Substitutions in a minibinder against a RelE/StbE family toxin

The target was a RelE/StbE family addiction module toxin from Enterobacterales.

Target sequence: MKENKRSKLPRRVEYTRTFAKAWERYNRAGRRNMNNMTEVMKLLFIGSALPAEFLDHYLLGGDWDNAKECHIGGDFLLIYRVDEKQNLLTFINLGTHSELFE

Starting binder sequence: DEELIALLDDDDDEDENGSVEEYEYEFLKLIIMGQASSLYNSAKAGIDDEEEAKEKAFKALVKVVAKYVKEYGLSDSQVKTLLKKGKKVIN

Binding was never measured, and every structure and outcome described here is a computed prediction.

1. L30M can be thought of as a neutral substitution for predicted binding, and the starting design remained the baseline. Leu30, on the binder's second helix, lay against target Tyr15, Phe19, Trp23, Met41 and Phe91, with a backbone hydrogen bond to Trp23. Methionine kept all of this except the contact with target Met41, which binder Ile31 picked up. This largely aromatic pocket apparently accepted either hydrophobic side chain.

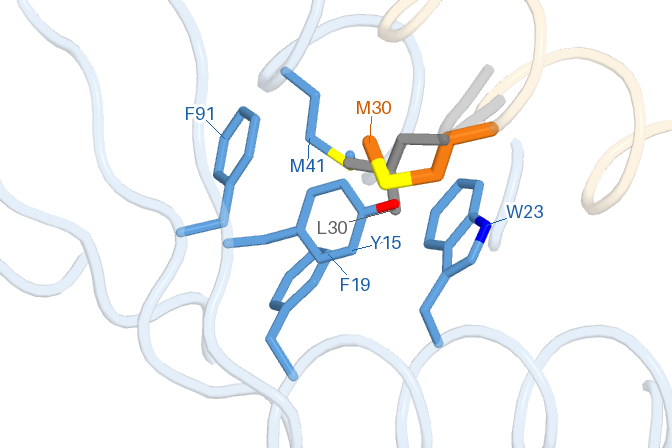
L30M beside target Tyr15, Phe19, Trp23, Met41 and Phe91, with the old side chain gray, the new one orange and target residues blue. Only one of the repeated predictions is pictured each time, with dashes for its possible hydrogen bonds; the discussion ignores those that don't recur across predictions.

2. The F27Q variant was predicted to bind more weakly than the baseline and was dropped. Phe27, also on the binder's second helix, had rested against target Val13, Met41, Lys42, Phe45 and Phe91. With glutamine, the binder could not be placed reliably. A polar amide was probably a poor replacement for an aromatic ring on such a hydrophobic surface.

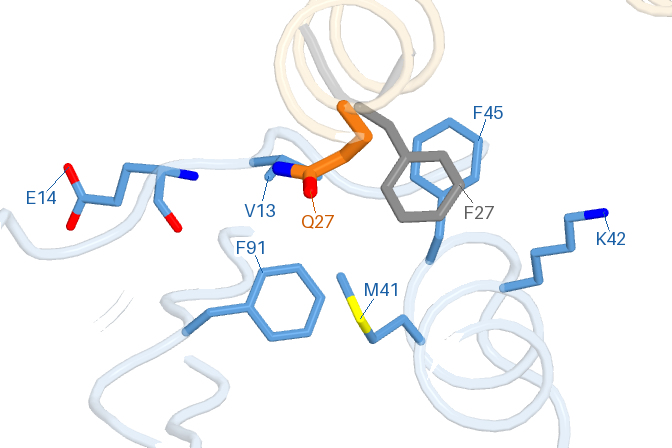
F27Q laid onto the earlier pose, with target Val13, Met41, Lys42, Phe45 and Phe91.

3. In terms of predicted binding, I5E was an improvement, and it became the baseline. Neither residue at this site on the binder's first helix held a lasting target contact, but the pose shifted. Binder Ile31 gained packing against target Thr38, Met41 and Lys42, while binder Ser37, Tyr40 and Asn41 lost theirs against target Arg28. The benefit may have come indirectly, through this reseating.

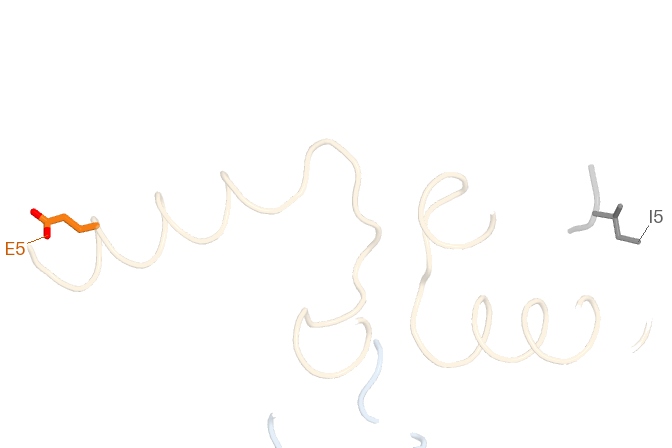
I5E, with the old binder laid onto the new pose and no target residue close enough to draw.

4. E21N amounted to a neutral change for modelled binding and was not kept. Glu21, in a binder loop, had no regular partner on the target, and asparagine only grazed target Pro10. Removing the charge seemed to matter little at so peripheral a site.

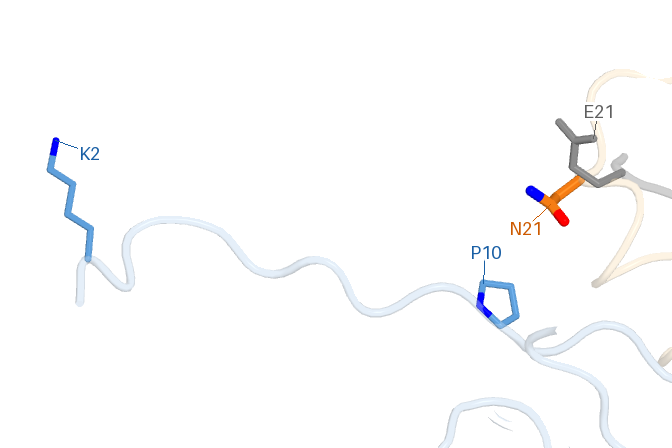
E21N with target Lys2 and Pro10.

5. The M33K+G34A variant was predicted to bind far more weakly than the baseline and was discarded. On the binder's second helix, Met33 had leaned on target Trp23, and Gly34 had brushed target Trp23, Asn27 and Thr38. No dependable pose emerged afterward. Lysine may have brought a charge too near the hydrophobic patch, or alanine's methyl group may have crowded a close approach, but neither was tested alone.

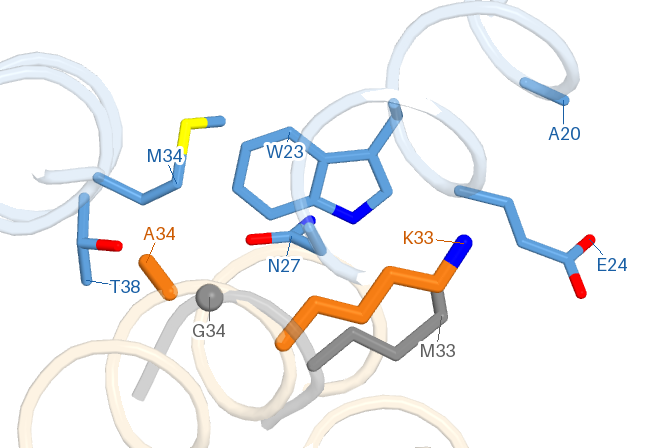
M33K+G34A laid onto the earlier pose, with target Trp23, Asn27 and Thr38.

6. For computed binding, M33Y+Q35D was a step up from the baseline, and both substitutions were carried forward. Binder Tyr33 kept methionine's contact with target Trp23 and also reached target Asn27. Further along the helix, binder Gln35 had only skimmed target Thr38 and Lys42, whereas Asp35 formed a salt bridge with Lys42. The broad ring, the charge pair or both could have supplied the gain.

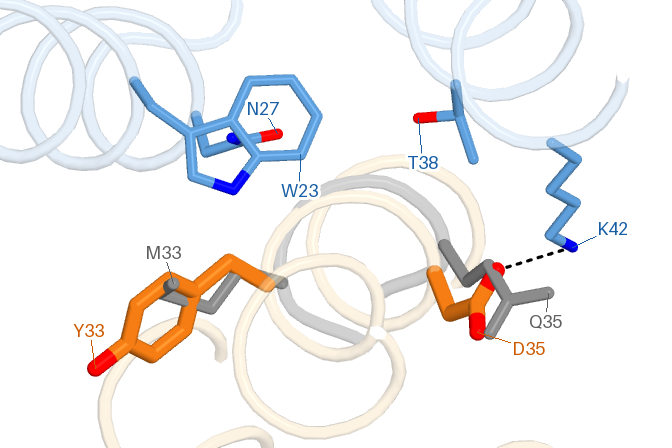
M33Y+Q35D with target Trp23, Asn27, Thr38 and Lys42.

7. L39S is best read as a downgrade to predicted binding, and the baseline stood. Neither side chain at this second-helix position consistently met the target. Elsewhere, binder Ser37 gained a hydrogen bond to target Asn27, and binder Lys67 came near the like-charged target Lys42. These mixed changes did not clearly explain the loss.

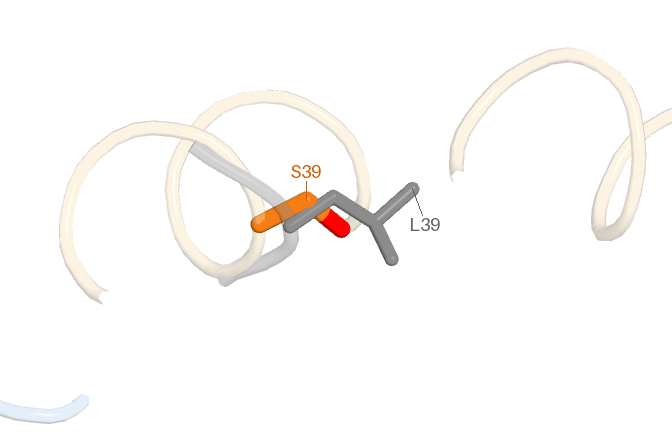
L39S, with no target residue near enough to be shown.

8. When evaluated, E16D was expected to bind about as strongly as the baseline and was not adopted. Both acidic residues lacked stable target contacts from this binder loop. Binder Ser38 gained packing against target Asn35 and a hydrogen bond to its backbone, without evident benefit.

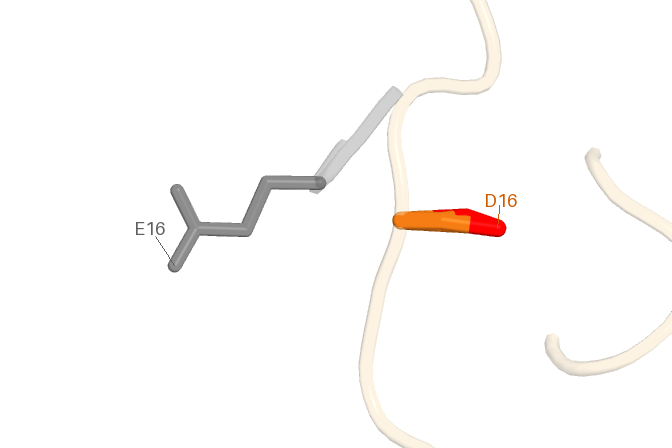
E16D, with no target residue within drawing range.

9. In terms of modelled binding, Y33H was neither a gain nor a loss, so tyrosine stayed. Binder His33 still lay against target Trp23 but gave up target Asn27, while binder Ile31 gained contact with Trp23. A smaller aromatic ring appeared sufficient beside the tryptophan.

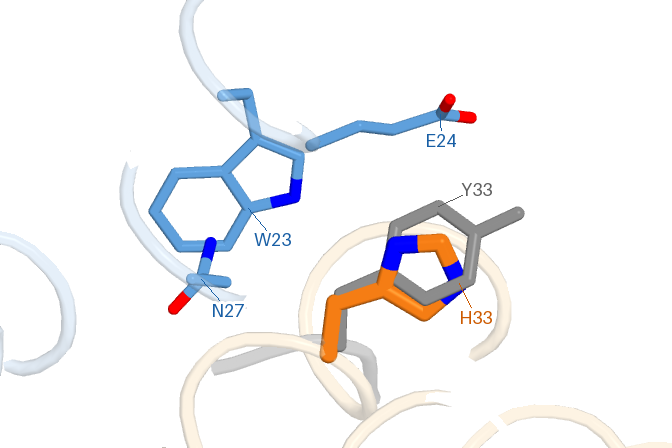
Y33H with target Trp23, Glu24 and Asn27.

10. S37G counted as a downgrade to predicted binding and was set aside. Ser37, on the binder's second helix, had sat against target Asn27, which glycine hardly reached. New hydrogen bonds formed to target Tyr15, Asn27 and Asn35, but binder Tyr23, Leu30 and Tyr33 lost their packing with target Pro10, Phe91 and Trp23, respectively. Glycine may have loosened the helix, and the added hydrogen bonds apparently did not make up for the lost packing.

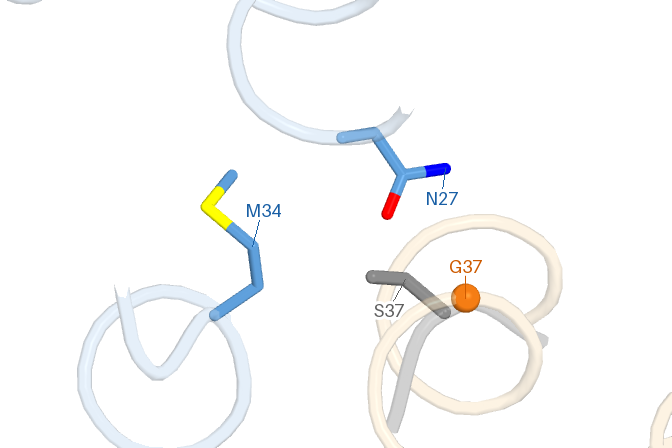
S37G with target Asn27 and Met34.

11. The E24G variant was computed to bind more weakly than the baseline and was not retained. Glu24, early in the binder's second helix, had formed a salt bridge with target Arg6 and rested on target Pro10. Glycine made only a faint contact with target Phe45, the pose moved, and binder Tyr23 also left Pro10. Glutamate's long side chain probably helped seat this end of the helix.

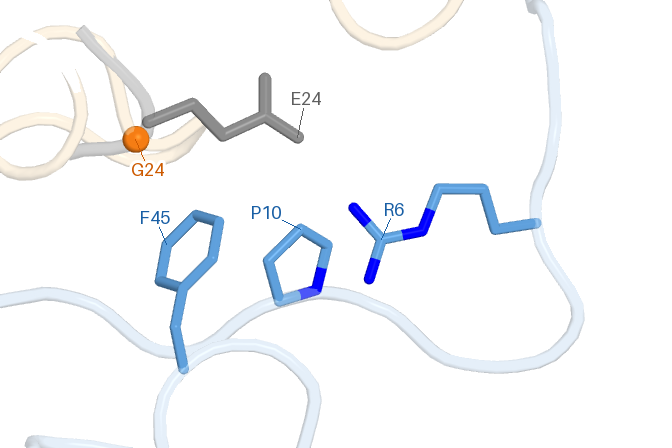
E24G with target Arg6, Pro10 and Phe45.

12. For predicted binding, Y23R+E24D+Y68D was a step backward, leaving the baseline unchanged. Binder Tyr23 had lain along target Pro10, Arg11 and Arg12. Arginine contacted target Leu9, Pro10 and Arg12 and hydrogen-bonded to the Pro10 backbone, but put a positive charge beside Arg12. Binder Asp24 kept the bridge to target Arg6 without the Pro10 packing, and binder position 68, on the third helix, lost its light contact with target Lys42. The pose shifted, bringing binder Val20 onto target Leu9 and Pro10 while parting binder Ile31 and Asp35 from target Lys42, and binder Tyr33 from target Trp23. Repulsion and lost contacts were plausible causes, though no single substitution could be blamed.

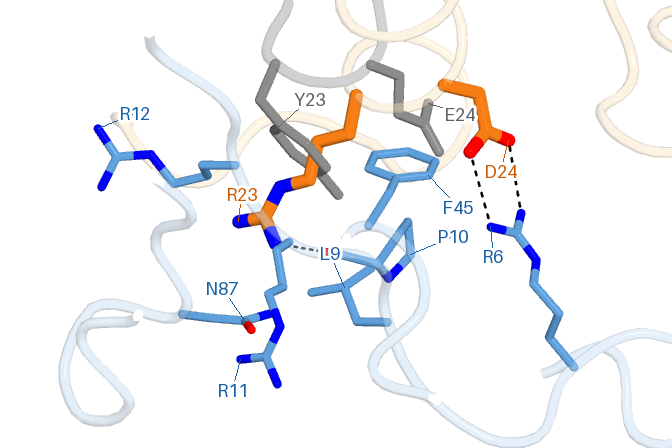
Y23R+E24D with target Arg6, Leu9, Pro10, Arg11 and Arg12.

13. E71D can be regarded as neutral for expected binding, and it was not carried forward. Neither glutamate nor aspartate engaged the target steadily from this site on the binder's third helix, so shortening the side chain presumably disturbed little.

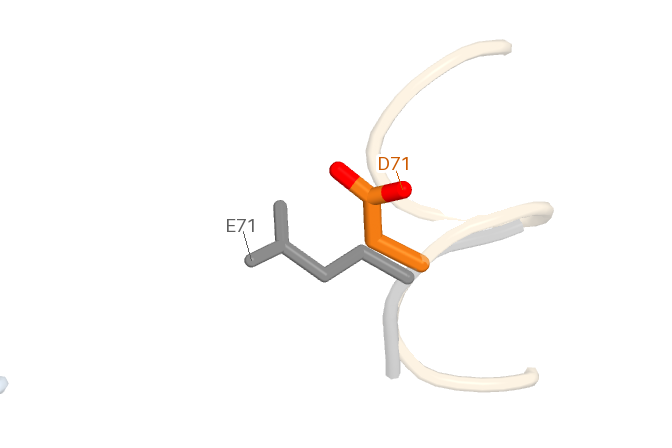
E71D, with no target residue close enough to appear.

14. On evaluation, I31E was predicted to bind far more weakly than the baseline and was rejected. Binder Ile31 had nestled against target Thr38, Met41 and Lys42, and the variant had no well-defined position on the target. Although the lysine offered an opposite charge, the cost of burying a carboxylate in place of a hydrophobic group likely outweighed any attraction.

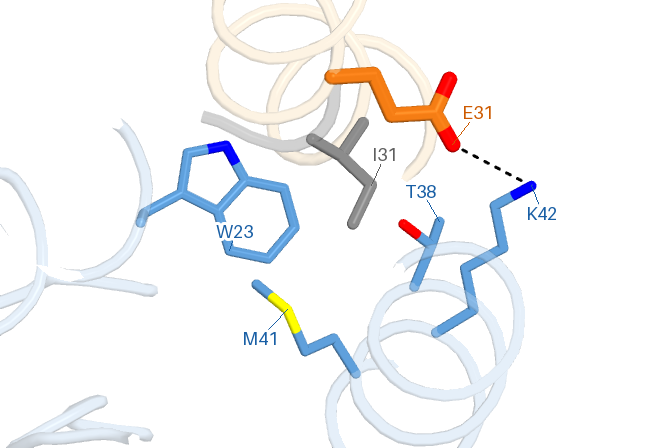
I31E with target Trp23, Thr38, Met41 and Lys42.

15. In terms of computed binding, N41M improved on the baseline and replaced it. Asn41, late in the binder's second helix, had just brushed target Gly30. Methionine settled against target Gly30, Arg32 and Asn33. Its longer, flexible side chain probably fitted along the backbone and side-chain carbons of this otherwise polar loop.

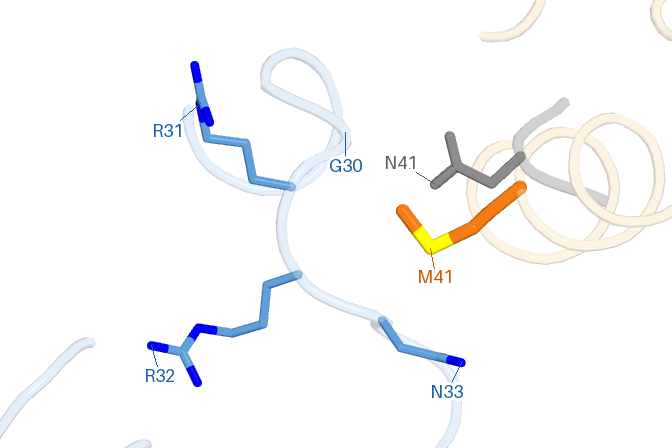
N41M with target Gly30, Arg31, Arg32 and Asn33.

16. D1E+E24D represented a downgrade to modelled binding and was dropped. The binder's first residue had no persistent target contact in either form. Binder Asp24 kept the salt bridge with target Arg6 and the packing against target Phe45 that Glu24 made in this baseline, and binder Val89 gained contact with target Asn27. The contacts did not account for the loss.

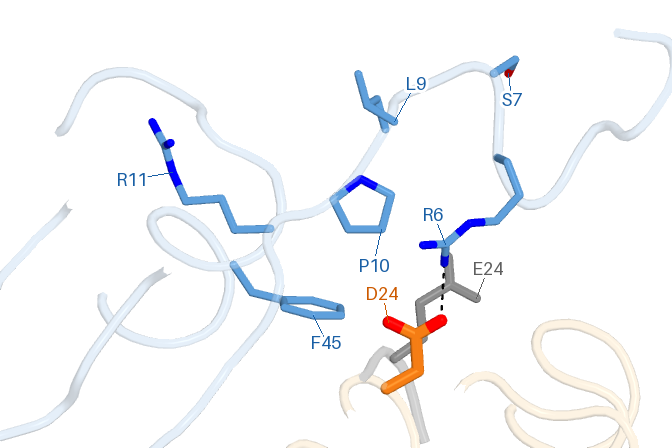
E24D with target Arg6, Pro10 and Phe45.

17. The E5M+L30A+S38N variant was expected to bind far more weakly than the baseline and was discarded. Binder Glu5 had lacked a steady partner, and binder Ser38 had only grazed target Met34 and Asn35, whereas binder Leu30 had filled the aromatic pocket around target Trp23. The variant could not be positioned with confidence. A cavity left by alanine seemed the likeliest cause, although that substitution was not isolated.

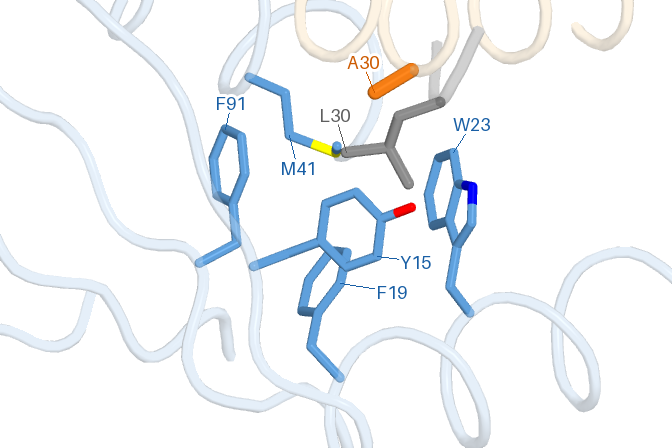
L30A laid onto the earlier pose, with target Tyr15, Phe19, Trp23, Met41 and Phe91.

18. In predicted binding, Y23R+L30Q+M41Q was a large step backward, and the baseline held. Binder Tyr23 had contacted target Arg11 and Arg12, binder Leu30 the aromatic pocket, and binder Met41 the target loop from Gly30 to Asn33. No reliable complex was obtained with all three made more polar. An amide in the pocket was probably costly, but the other substitutions may have shared the blame.

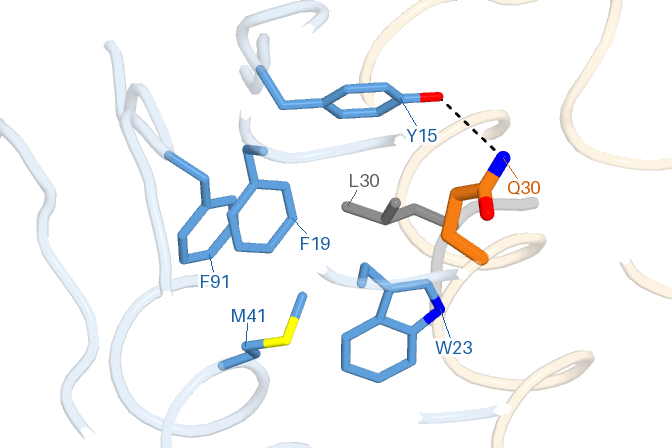
L30Q with target Tyr15, Phe19, Trp23, Met41 and Phe91.

19. S38G+L39S+S42K can be thought of as an upgrade to predicted binding, and it became the baseline. On the binder's second helix, Gly38 skimmed target Met34 and Asn35 as serine had, while Ser39 and Lys42 made new, faint contacts with Asn35. Firmer packing appeared elsewhere, with binder Leu8, Ser37 and Tyr68 meeting target Tyr15, Met34 and Lys42, respectively. The gain may therefore have been indirect. L39S alone had been unfavorable in an earlier baseline, so its cost was either outweighed here or dependent on context.

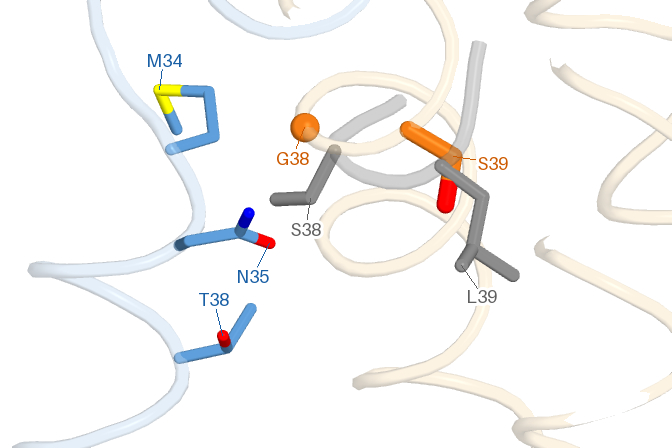
S38G+L39S with target Met34, Asn35 and Thr38.

The best design overall carried I5E+M33Y+Q35D+S38G+L39S+N41M+S42K. It was predicted to bind far better than the starting design, with a confidently modelled interface.

Final binder sequence: DEELEALLDDDDDEDENGSVEEYEYEFLKLIIYGDASGSYMKAKAGIDDEEEAKEKAFKALVKVVAKYVKEYGLSDSQVKTLLKKGKKVIN

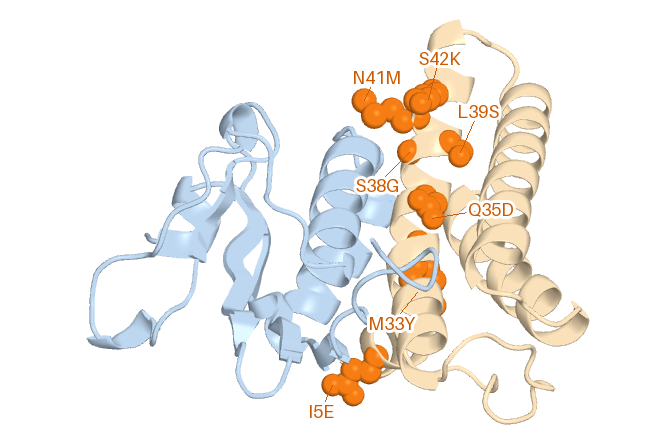
The whole final complex, with the target pale blue, the binder pale orange and side chains that differ from the start as orange spheres.

The predictions favored a hydrophobic core on the binder's second helix: Phe27 against target Val13, Phe45 and Phe91, leucine or methionine at position 30 in the pocket around target Trp23, and Ile31 against target Thr38, Met41 and Lys42. Around that core, they favored an aromatic ring at binder position 33, Ser37 beside target Asn27, and methionine at binder position 41 against target Arg32 and Asn33. Binder Tyr23 and Glu24 held the other end of the helix near target Pro10, and binder Asp35 paired with target Lys42, though its effect was never isolated.

The flanking helices added support in the final model. Binder Leu4, Leu7 and Leu8 lay on the target, and binder Glu5 formed a salt bridge with target Arg17. Binder Tyr68 and Tyr72 met target Lys42 and Phe45, respectively.

The predictions argued against polar or charged side chains at binder positions 27 and 31, and against glycine at 24 or 37. Alanine or glutamine at 30, arginine at 23, aspartate at 24, and lysine at 33 with alanine at 34 also looked worth avoiding, although these appeared only in variants with several substitutions.